Researcher: The target is the chaperone NapD from Pseudomonadota: MNITGVLVRALPARFPEALAALRNIAGVEIHAAEEDGGRIVLTLEDGAGYSVEDSLLKVHLIDCISDAALVYQYSDENLMKEMTA

The starting binder is this nanobody, numbered sequentially along its chain: QVQLQESGGGLVQAGGSLRLSCAASGRTSDIIVMGWFRQAPGKEREFVAAVLWSSGTTYNADSVKGRFTISRDNAKNTVSLQMNSLKPEDTAVYYCAAKLRGSVGRPGGWYWGQGTQVTVSS

The predicted pose of the binder on its target:
């Protein structure tokens, strides 16, 4: 299982549009959204026929998203122990 | 800022091939995506292909899948588009485009080249 965390910056004035576009990308799960700051925390997961990198590229192609920084999420303590990874 | 210079456009017969190149200069260390768009007369500009600069992962529009291949050269800050099996419908001005990290309050902002004409004759 490969799960990657991403911090997304979107234009606050187009925030609902950004959320809708993100929801259409396979493997994306939104965990937090703060409209005033234009910040969205999401995860990307590999799936059948697509990778985290495929999804990350699609995130960058969304017109109202200005930045998507890959937050390297190594496993939490349980995941790290399982992966020992 | 970043400046983009396309080359390689021209006239080619249907079924032929053409290779476009785009060189980036300026703030190239901040490039996160490079790609190609095209605009045919009387139509809206449309996405063709893009590459994620960090990994080399690519994505092609359905209309060119299997015929066009985007590639990058990180050392030269150059993206290329190999166009095979060209059709008259591919006739358009092709624009190189780049998206930079933290476009500093400019969401979705692309930097654009001047464009290069590709004409496919039957």
């Amino acid at each position: 299982m490969n799960i990657t965390g991403v911090l997304v910056r979107a234009l606050p004035a187009r925030f609902p549009e950004a959320l809708a576009a993100l929801r259409n990308i396979a493997g994306v799960e939104i965990h937090a959204a703060e409209e005033d700051g234009g910040r969205i925390v999401l995860t990307l997961e590999d799936g059948a026929g697509y990778s985290v990198e495929d999804s990350l590229l699609k995130v960058h192609l969304i017109d109202c998203i200005s930045d998507a920084a890959l937050v390297y999420q190594y496993s939490d303590e349980n995941l790290m122990k399982e992966m020992t990874a | 800022q970043v400046q983009l210079q396309e080359s390689g456009g021209g006239l080619v017969q249907a079924g032929g091939s053409l290779r476009l190149s785009c060189a980036a200069s300026g703030r190239t260390s901040d490039i996160i995506v490079m790609g190609w768009f095209r605009q045919a007369p009387g139509k809206e500009r449309e996405f063709v292909a893009a590459v994620l600069w960090s990994s080399g992962t690519t994505y092609n529009a359905d209309s060119v899948k299997g015929r066009f291949t985007i590639s990058r050269d990180n050392a030269k800050n150059t993206v290329s588009l190999q166009m095979n099996s060209l059709k008259p419908e591919d006739t358009a001005v092709y624009y190189c485009a780049a998206k930079l990290r933290g476009s500093v309050g400019r969401p979705g902002g692309w930097y654009w080249g001047q464009g290069t004409q590709v004409t496919v004759s039957s």

Modeller: All structures and binding effects here are computed estimates, and none has been tested experimentally.

Researcher: In the binder's CDR3 loop, Pro107 rests against target Leu11, and Gly108 shares a backbone hydrogen bond with target Asp63. Is the p.Pro107Tyr+p.Gly108Asp mutant predicted to bind more tightly than the starting design?

Modeller: No, predicted binding is essentially unchanged, so the starting design stays. Neither new residue keeps a steady hold on the target, while binder Ala50 now meets target Leu61. Either the lost contacts matter little or the new one offsets them.

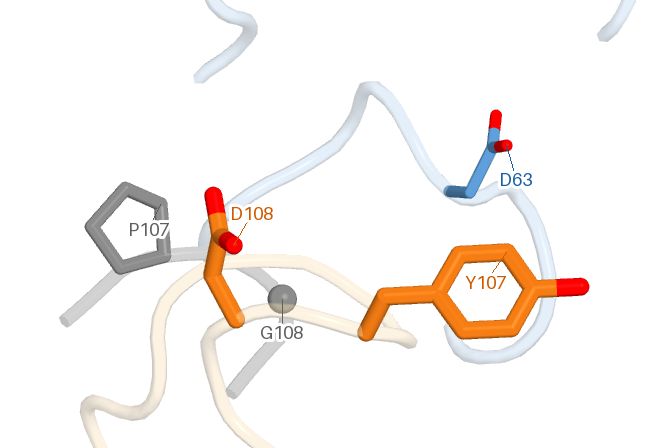
The p.Pro107Tyr+p.Gly108Asp swaps near target Asp63, with the old binder laid onto the new pose, old side chains gray, new ones orange and the target blue. Dashes in these pictures mark polar contacts in a single prediction; some don't hold up in repeat predictions, and the text doesn't count them.

Researcher: Binder Tyr59, in CDR2, lies against target Leu57, Lys58 and Leu61, while Ser103 in CDR3 grazes target Ser66. Should p.Tyr59Asn+p.Ser103Val be considered a gain-of-binding mutant?

Modeller: Yes, it is predicted to gain binding and becomes the best design so far. The smaller Asn59 keeps both leucines but leaves Lys58, Val103 still only grazes Ser66, and binder Pro107 loses target Leu11. These contacts don't explain the gain, and neither swap can be credited alone.

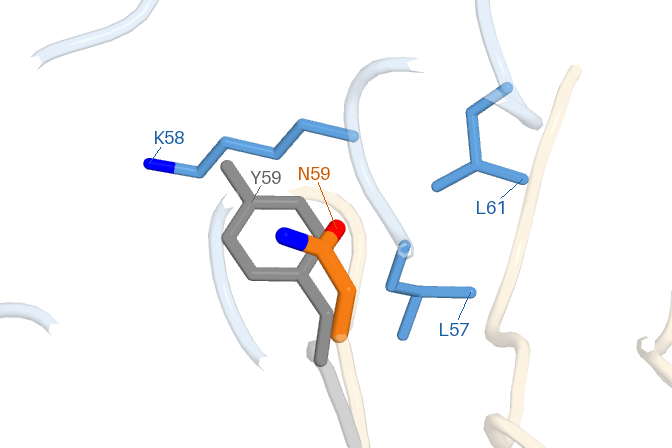
The p.Tyr59Asn swap with target Leu57, Lys58 and Leu61.

Researcher: Binder Val33, in CDR1, nestles against Leu57 and His60 on a target helix, and Gly102 in CDR3 skims target Asp67. Is binding gained or reduced with p.Val33Asn+p.Gly102Tyr?

Modeller: Greatly reduced, in the prediction, and no reliable bound arrangement emerges. A polar asparagine may suit the greasy Leu57 poorly, or tyrosine may crowd the loop; the two effects can't be separated.

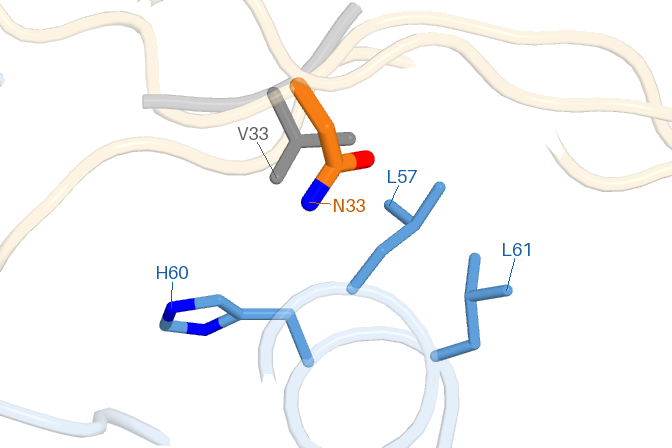
The p.Val33Asn swap with target Leu57, His60 and Leu61.

Researcher: Binder Ser55, in CDR2, just brushes target Glu53. Lys99, in CDR3, lies along target His60 and hydrogen-bonds to its backbone. Should I expect p.Ser55Leu+p.Lys99Leu to leave binding intact, or change it?

Modeller: Expect a large change for the worse, with the binder's placement uncertain. Leucine's side chain cannot donate a hydrogen bond as lysine's does, which is a plausible cause, though the swap at 55 may contribute.

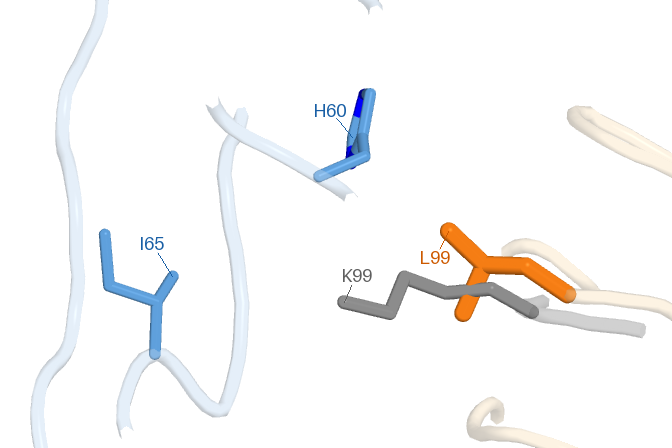
The p.Lys99Leu swap with target His60 and Ile65.

Researcher: In what direction, if any, would p.Lys99Tyr move binding, replacing only that binder lysine at target His60?

Modeller: Sharply downward, by the prediction, and the modelled complex is too uncertain to show contacts. Tyrosine can donate a hydrogen bond, but its rigid, uncharged ring probably can't stand in for lysine's flexible chain and charged tip.

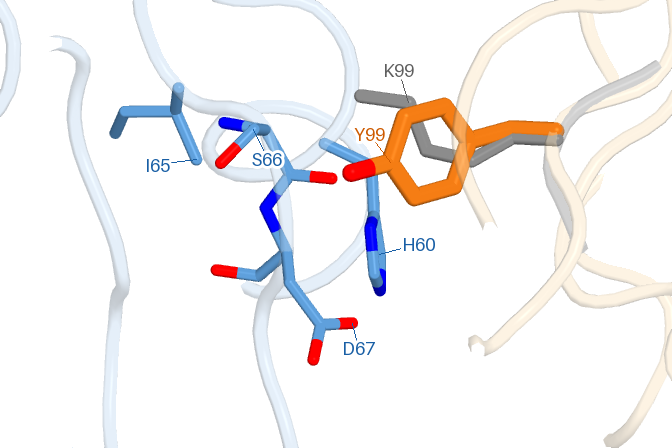
The p.Lys99Tyr mutant laid onto the earlier pose, with target His60, Ile65, Ser66 and Asp67.

Researcher: Binder Gly102 hardly reaches Asp67, on a target strand. What is the impact of p.Gly102Arg on binding strength?

Modeller: Predicted strength is about the same, so the swap isn't kept. Binder Lys99 adds a hydrogen bond to target His60, but Arg102 sits close to target Arg9. Repulsion between those positive charges may cancel any benefit.

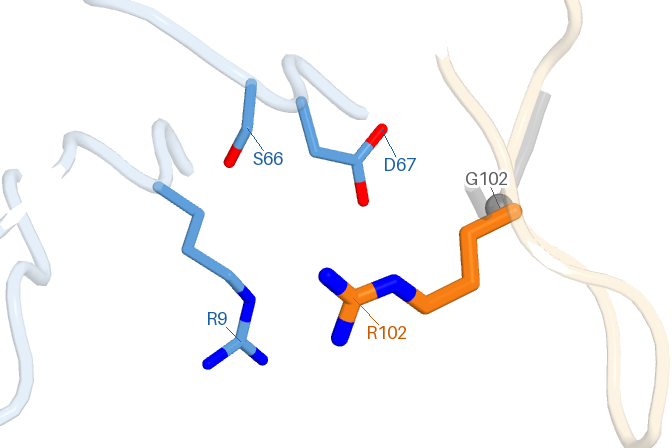
The p.Gly102Arg swap with target Arg9, Ser66 and Asp67.

Researcher: Binder Gly109, also in CDR3, has no lasting target contact. Changing it along with the glycine near target Asp67, does p.Gly102Arg+p.Gly109His bind more tightly than the best design so far?

Modeller: No, modelled binding is essentially unchanged, and neither swap is kept. Arg102 touches target Asp67 but also the like-charged Arg9, and His109 finds no steady partner. Binder Lys99 again adds its bond to target His60, while binder Asn59 loses target Leu61. The gains and losses may simply balance.

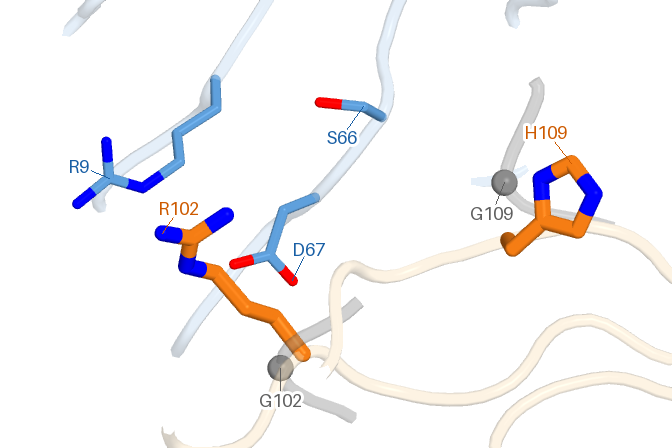
The p.Gly102Arg+p.Gly109His swaps with target Arg9, Ser66 and Asp67.

Researcher: Should p.Lys99Thr, which replaces the binder lysine bonded to target His60's backbone, count as a gain-of-binding swap?

Modeller: No, it is predicted to lose binding heavily, with no dependable pose. Threonine is polar, but it is uncharged and probably too short to reach that backbone.

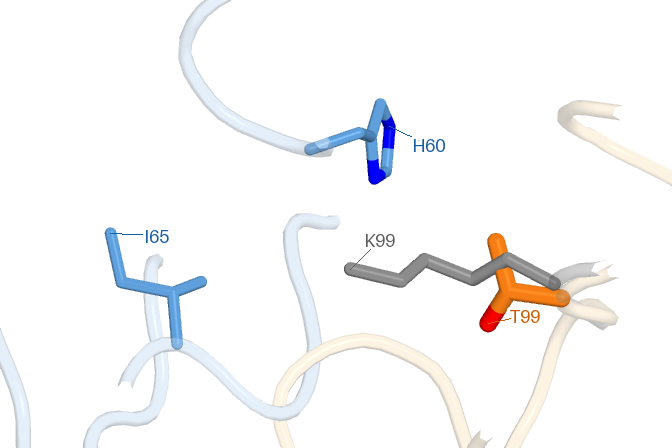
The p.Lys99Thr mutant laid onto the earlier pose, with target His60 and Ile65.

Researcher: Binder Val33 touches target Leu57 and His60. Is binding gained or reduced with p.Val33Phe?

Modeller: Predicted binding is much reduced, and the binder can't be placed with confidence. Phenylalanine keeps the position hydrophobic, so the likely problem is size: there may be little room against the helix.

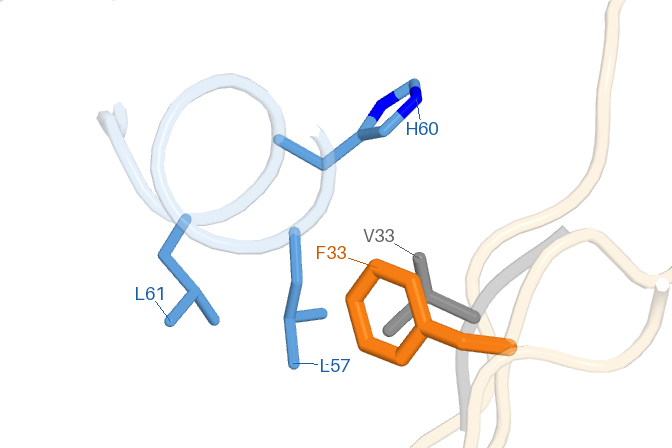
The p.Val33Phe swap with target Leu57, His60 and Leu61.

Researcher: With p.Lys99Ala, the binder side chain lying along target His60 shrinks to a methyl group. Should I expect binding to stay intact, or change?

Modeller: Expect it to change, much for the worse, again without a trustworthy pose. Alanine is unlikely to crowd anything, which suggests that the swaps at 99 suffer from losing lysine's own reach, charge and hydrogen bonding.

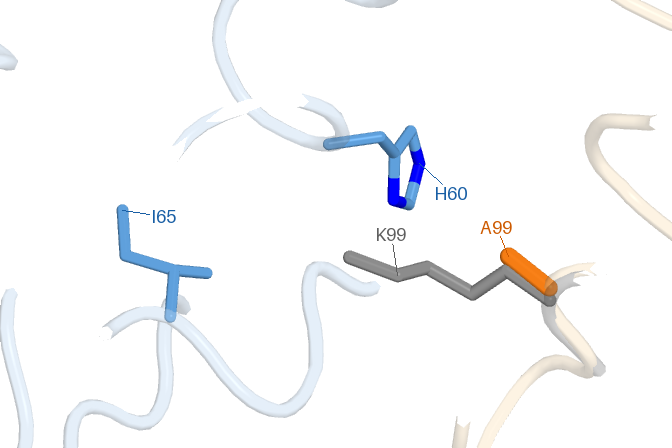
The p.Lys99Ala mutant laid onto the earlier pose, with target His60 and Ile65.

Researcher: Binder Leu52, in CDR2, sits against target Glu53, Leu56 and Leu57. In what direction, if any, would p.Leu52Tyr move binding?

Modeller: Far downward, as computed. Tyr52 keeps both leucines but loses Glu53, and binder Asn59 parts from target Leu61. The larger, flat ring may fit the helix less well, although these modest contact changes don't fully explain so large a drop.

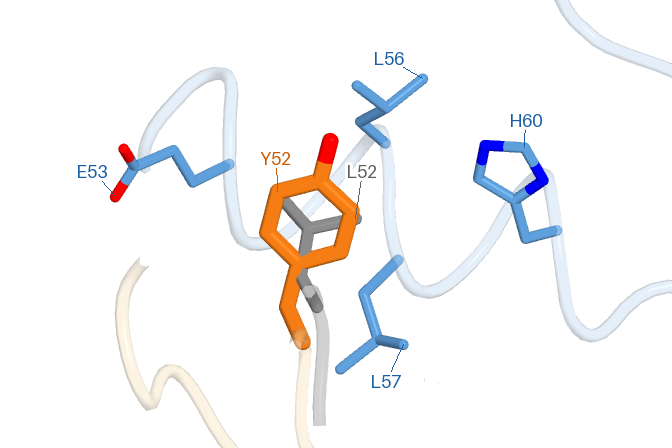
The p.Leu52Tyr swap with target Glu53, Leu56, Leu57 and His60.

Researcher: Binder Val104, in CDR3, makes only glancing contact with target Arg9, Ser66 and Asp67. How does p.Val104Ala affect binding strength?

Modeller: Predicted strength is essentially unaffected, and valine stays. Ala104 has no consistent target contact, while binder Lys99 adds its hydrogen bond to target His60. The valine side chain seems to contribute little.

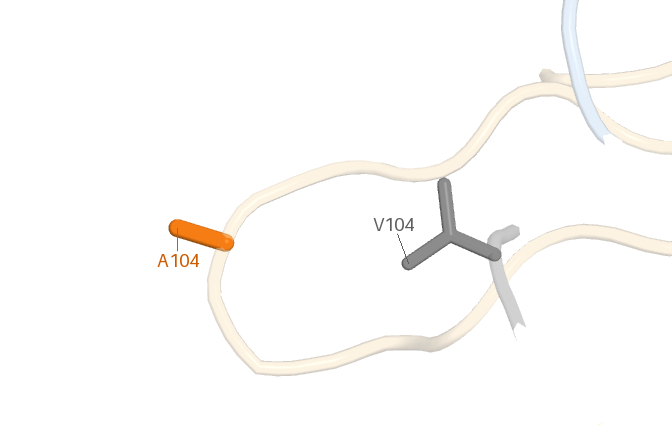
The p.Val104Ala swap, with the old binder laid onto the new pose and no target residue close enough to draw.

Researcher: Binder Gly109 has no steady partner on the target. Does the p.Gly109Ala mutant bind more tightly than the best design so far?

Modeller: Yes, it is predicted to bind more tightly, and the swap is carried forward. Ala109 only brushes target Ser66, but the backbones of binder Gly102 and Gly108 now hydrogen-bond to target Asp67. Binder Lys99 also adds its bond to target His60, though neutral mutants show that too. A small methyl group may steady CDR3 in a useful shape; the bulkier histidine, paired with Arg102, brings no such gain.

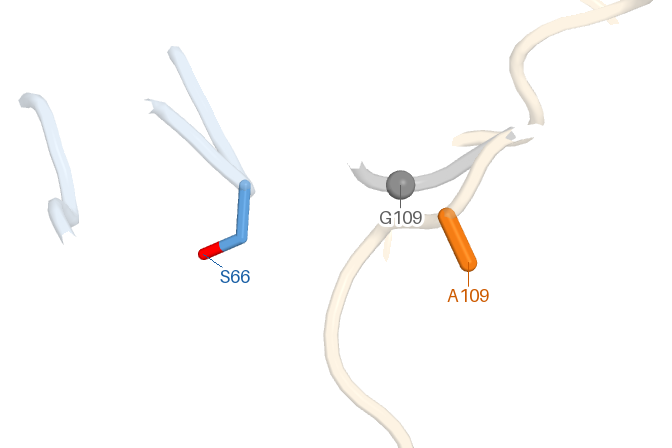
The p.Gly109Ala swap with target Ser66.

Researcher: In the binder's CDR2, Ser55 skims target Glu53, and Thr57 leans on target Glu53 and Asp54. Should p.Ser55Asp+p.Thr57Ser be considered a gain-of-binding mutant?

Modeller: No, it shows a large predicted loss and no convincing bound pose. Aspartate brings negative charge toward an acidic patch, and serine lacks threonine's methyl group for packing. Either or both could be responsible.

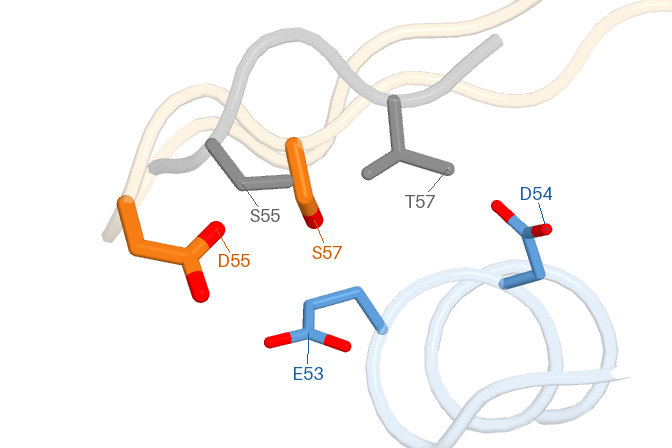
The p.Ser55Asp+p.Thr57Ser swaps with target Glu53 and Asp54.

Researcher: Binder Ile32, in CDR1, rests on target His60. Is binding gained or reduced with p.Ile32Val?

Modeller: Gained, in the prediction, making this the best design so far. Val32 still meets His60, and binder Leu52 picks up contact with target Leu56. Trimming one carbon may let the binder settle more snugly against the helix.

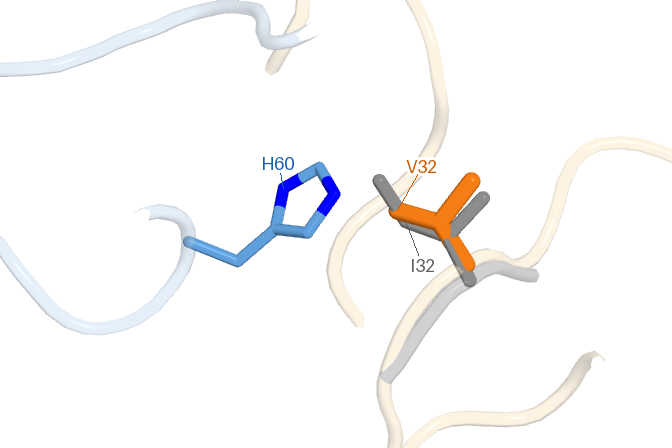
The p.Ile32Val swap with target His60.

Researcher: Binder Gly102 and Gly108 both hydrogen-bond to target Asp67 through their backbones. Should I expect p.Gly102Arg+p.Gly108Gln to leave binding intact, or change it?

Modeller: Expect a change, greatly for the worse. Both new residues touch Asp67, but the backbone bonds vanish, Arg102 presses against the like-charged target Arg9, and binder Lys99 loses its added bond to target His60. Binder Ser55 and Asn59 gain contact with target Glu53 and Leu61, respectively, apparently without compensating. Arg102 is neutral in the earlier design lacking those backbone bonds, so their loss may be the cost, though neither swap is isolated here.

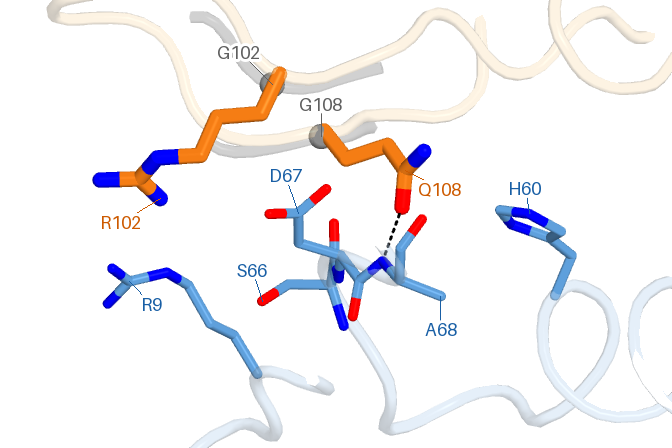
The p.Gly102Arg+p.Gly108Gln swaps with target Arg9, His60, Ser66, Asp67 and Ala68.

Researcher: Binder Val32 lies against target His60. What is the impact of p.Val32Leu on binding strength?

Modeller: Predicted strength decreases, so valine stays. Leu32 still touches His60, so the contacts alone don't explain it. With valine ahead of both isoleucine and leucine, the site seems to prefer the smaller side chain.

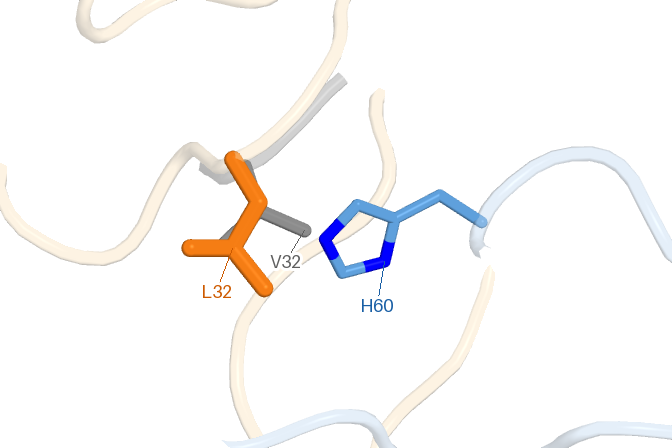
The p.Val32Leu swap with target His60.

Researcher: Which design is best overall?

Modeller: The one carrying p.Ile32Val+p.Tyr59Asn+p.Ser103Val+p.Gly109Ala, which has a confidently modelled interface and is predicted to bind far better than the start: QVQLQESGGGLVQAGGSLRLSCAASGRTSDIVVMGWFRQAPGKEREFVAAVLWSSGTTNNADSVKGRFTISRDNAKNTVSLQMNSLKPEDTAVYYCAAKLRGVVGRPGAWYWGQGTQVTVSS

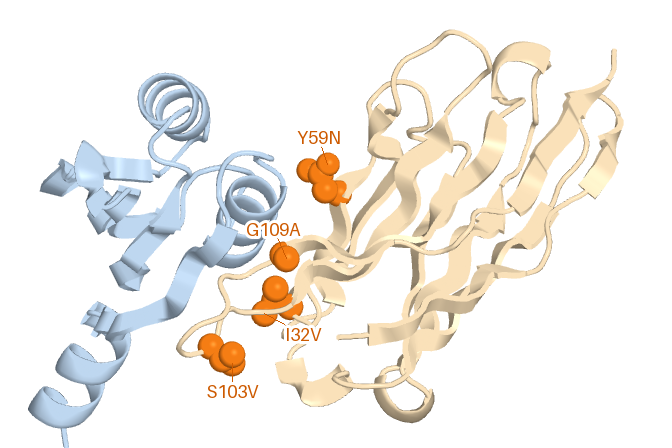
The whole final complex, with the target pale blue, the binder pale orange and side chains that differ from the start as orange spheres.

Researcher: What does this target want from a binder?

Modeller: The predictions favor compact, mostly hydrophobic side chains along its helix. Binder Val32 and Val33 meet target His60, while binder Val33, Leu52 and Asn59 surround target Leu57. Binder Thr57 rests on target Glu53 and Asp54, and binder Phe47, Ala50 and Trp110, none of them varied, cover target Leu61.

In CDR3, they strongly favor lysine at 99, whose long, charged side chain hydrogen-bonds to target His60 and the backbones of His60 and Ile65. They also favor alanine at 109 with glycines at 102 and 108, whose backbones bond to target Asp67. Binder Asn59 and Val103 are supported only as a pair.

They disfavor replacing binder Lys99, putting aromatic rings at 33 or 52, and enlarging Val32. Less certainly, since the evidence comes from paired swaps, they disfavor a polar residue at 33, negative charge near target Glu53 and Asp54, and long side chains in place of the glycines bonded to target Asp67.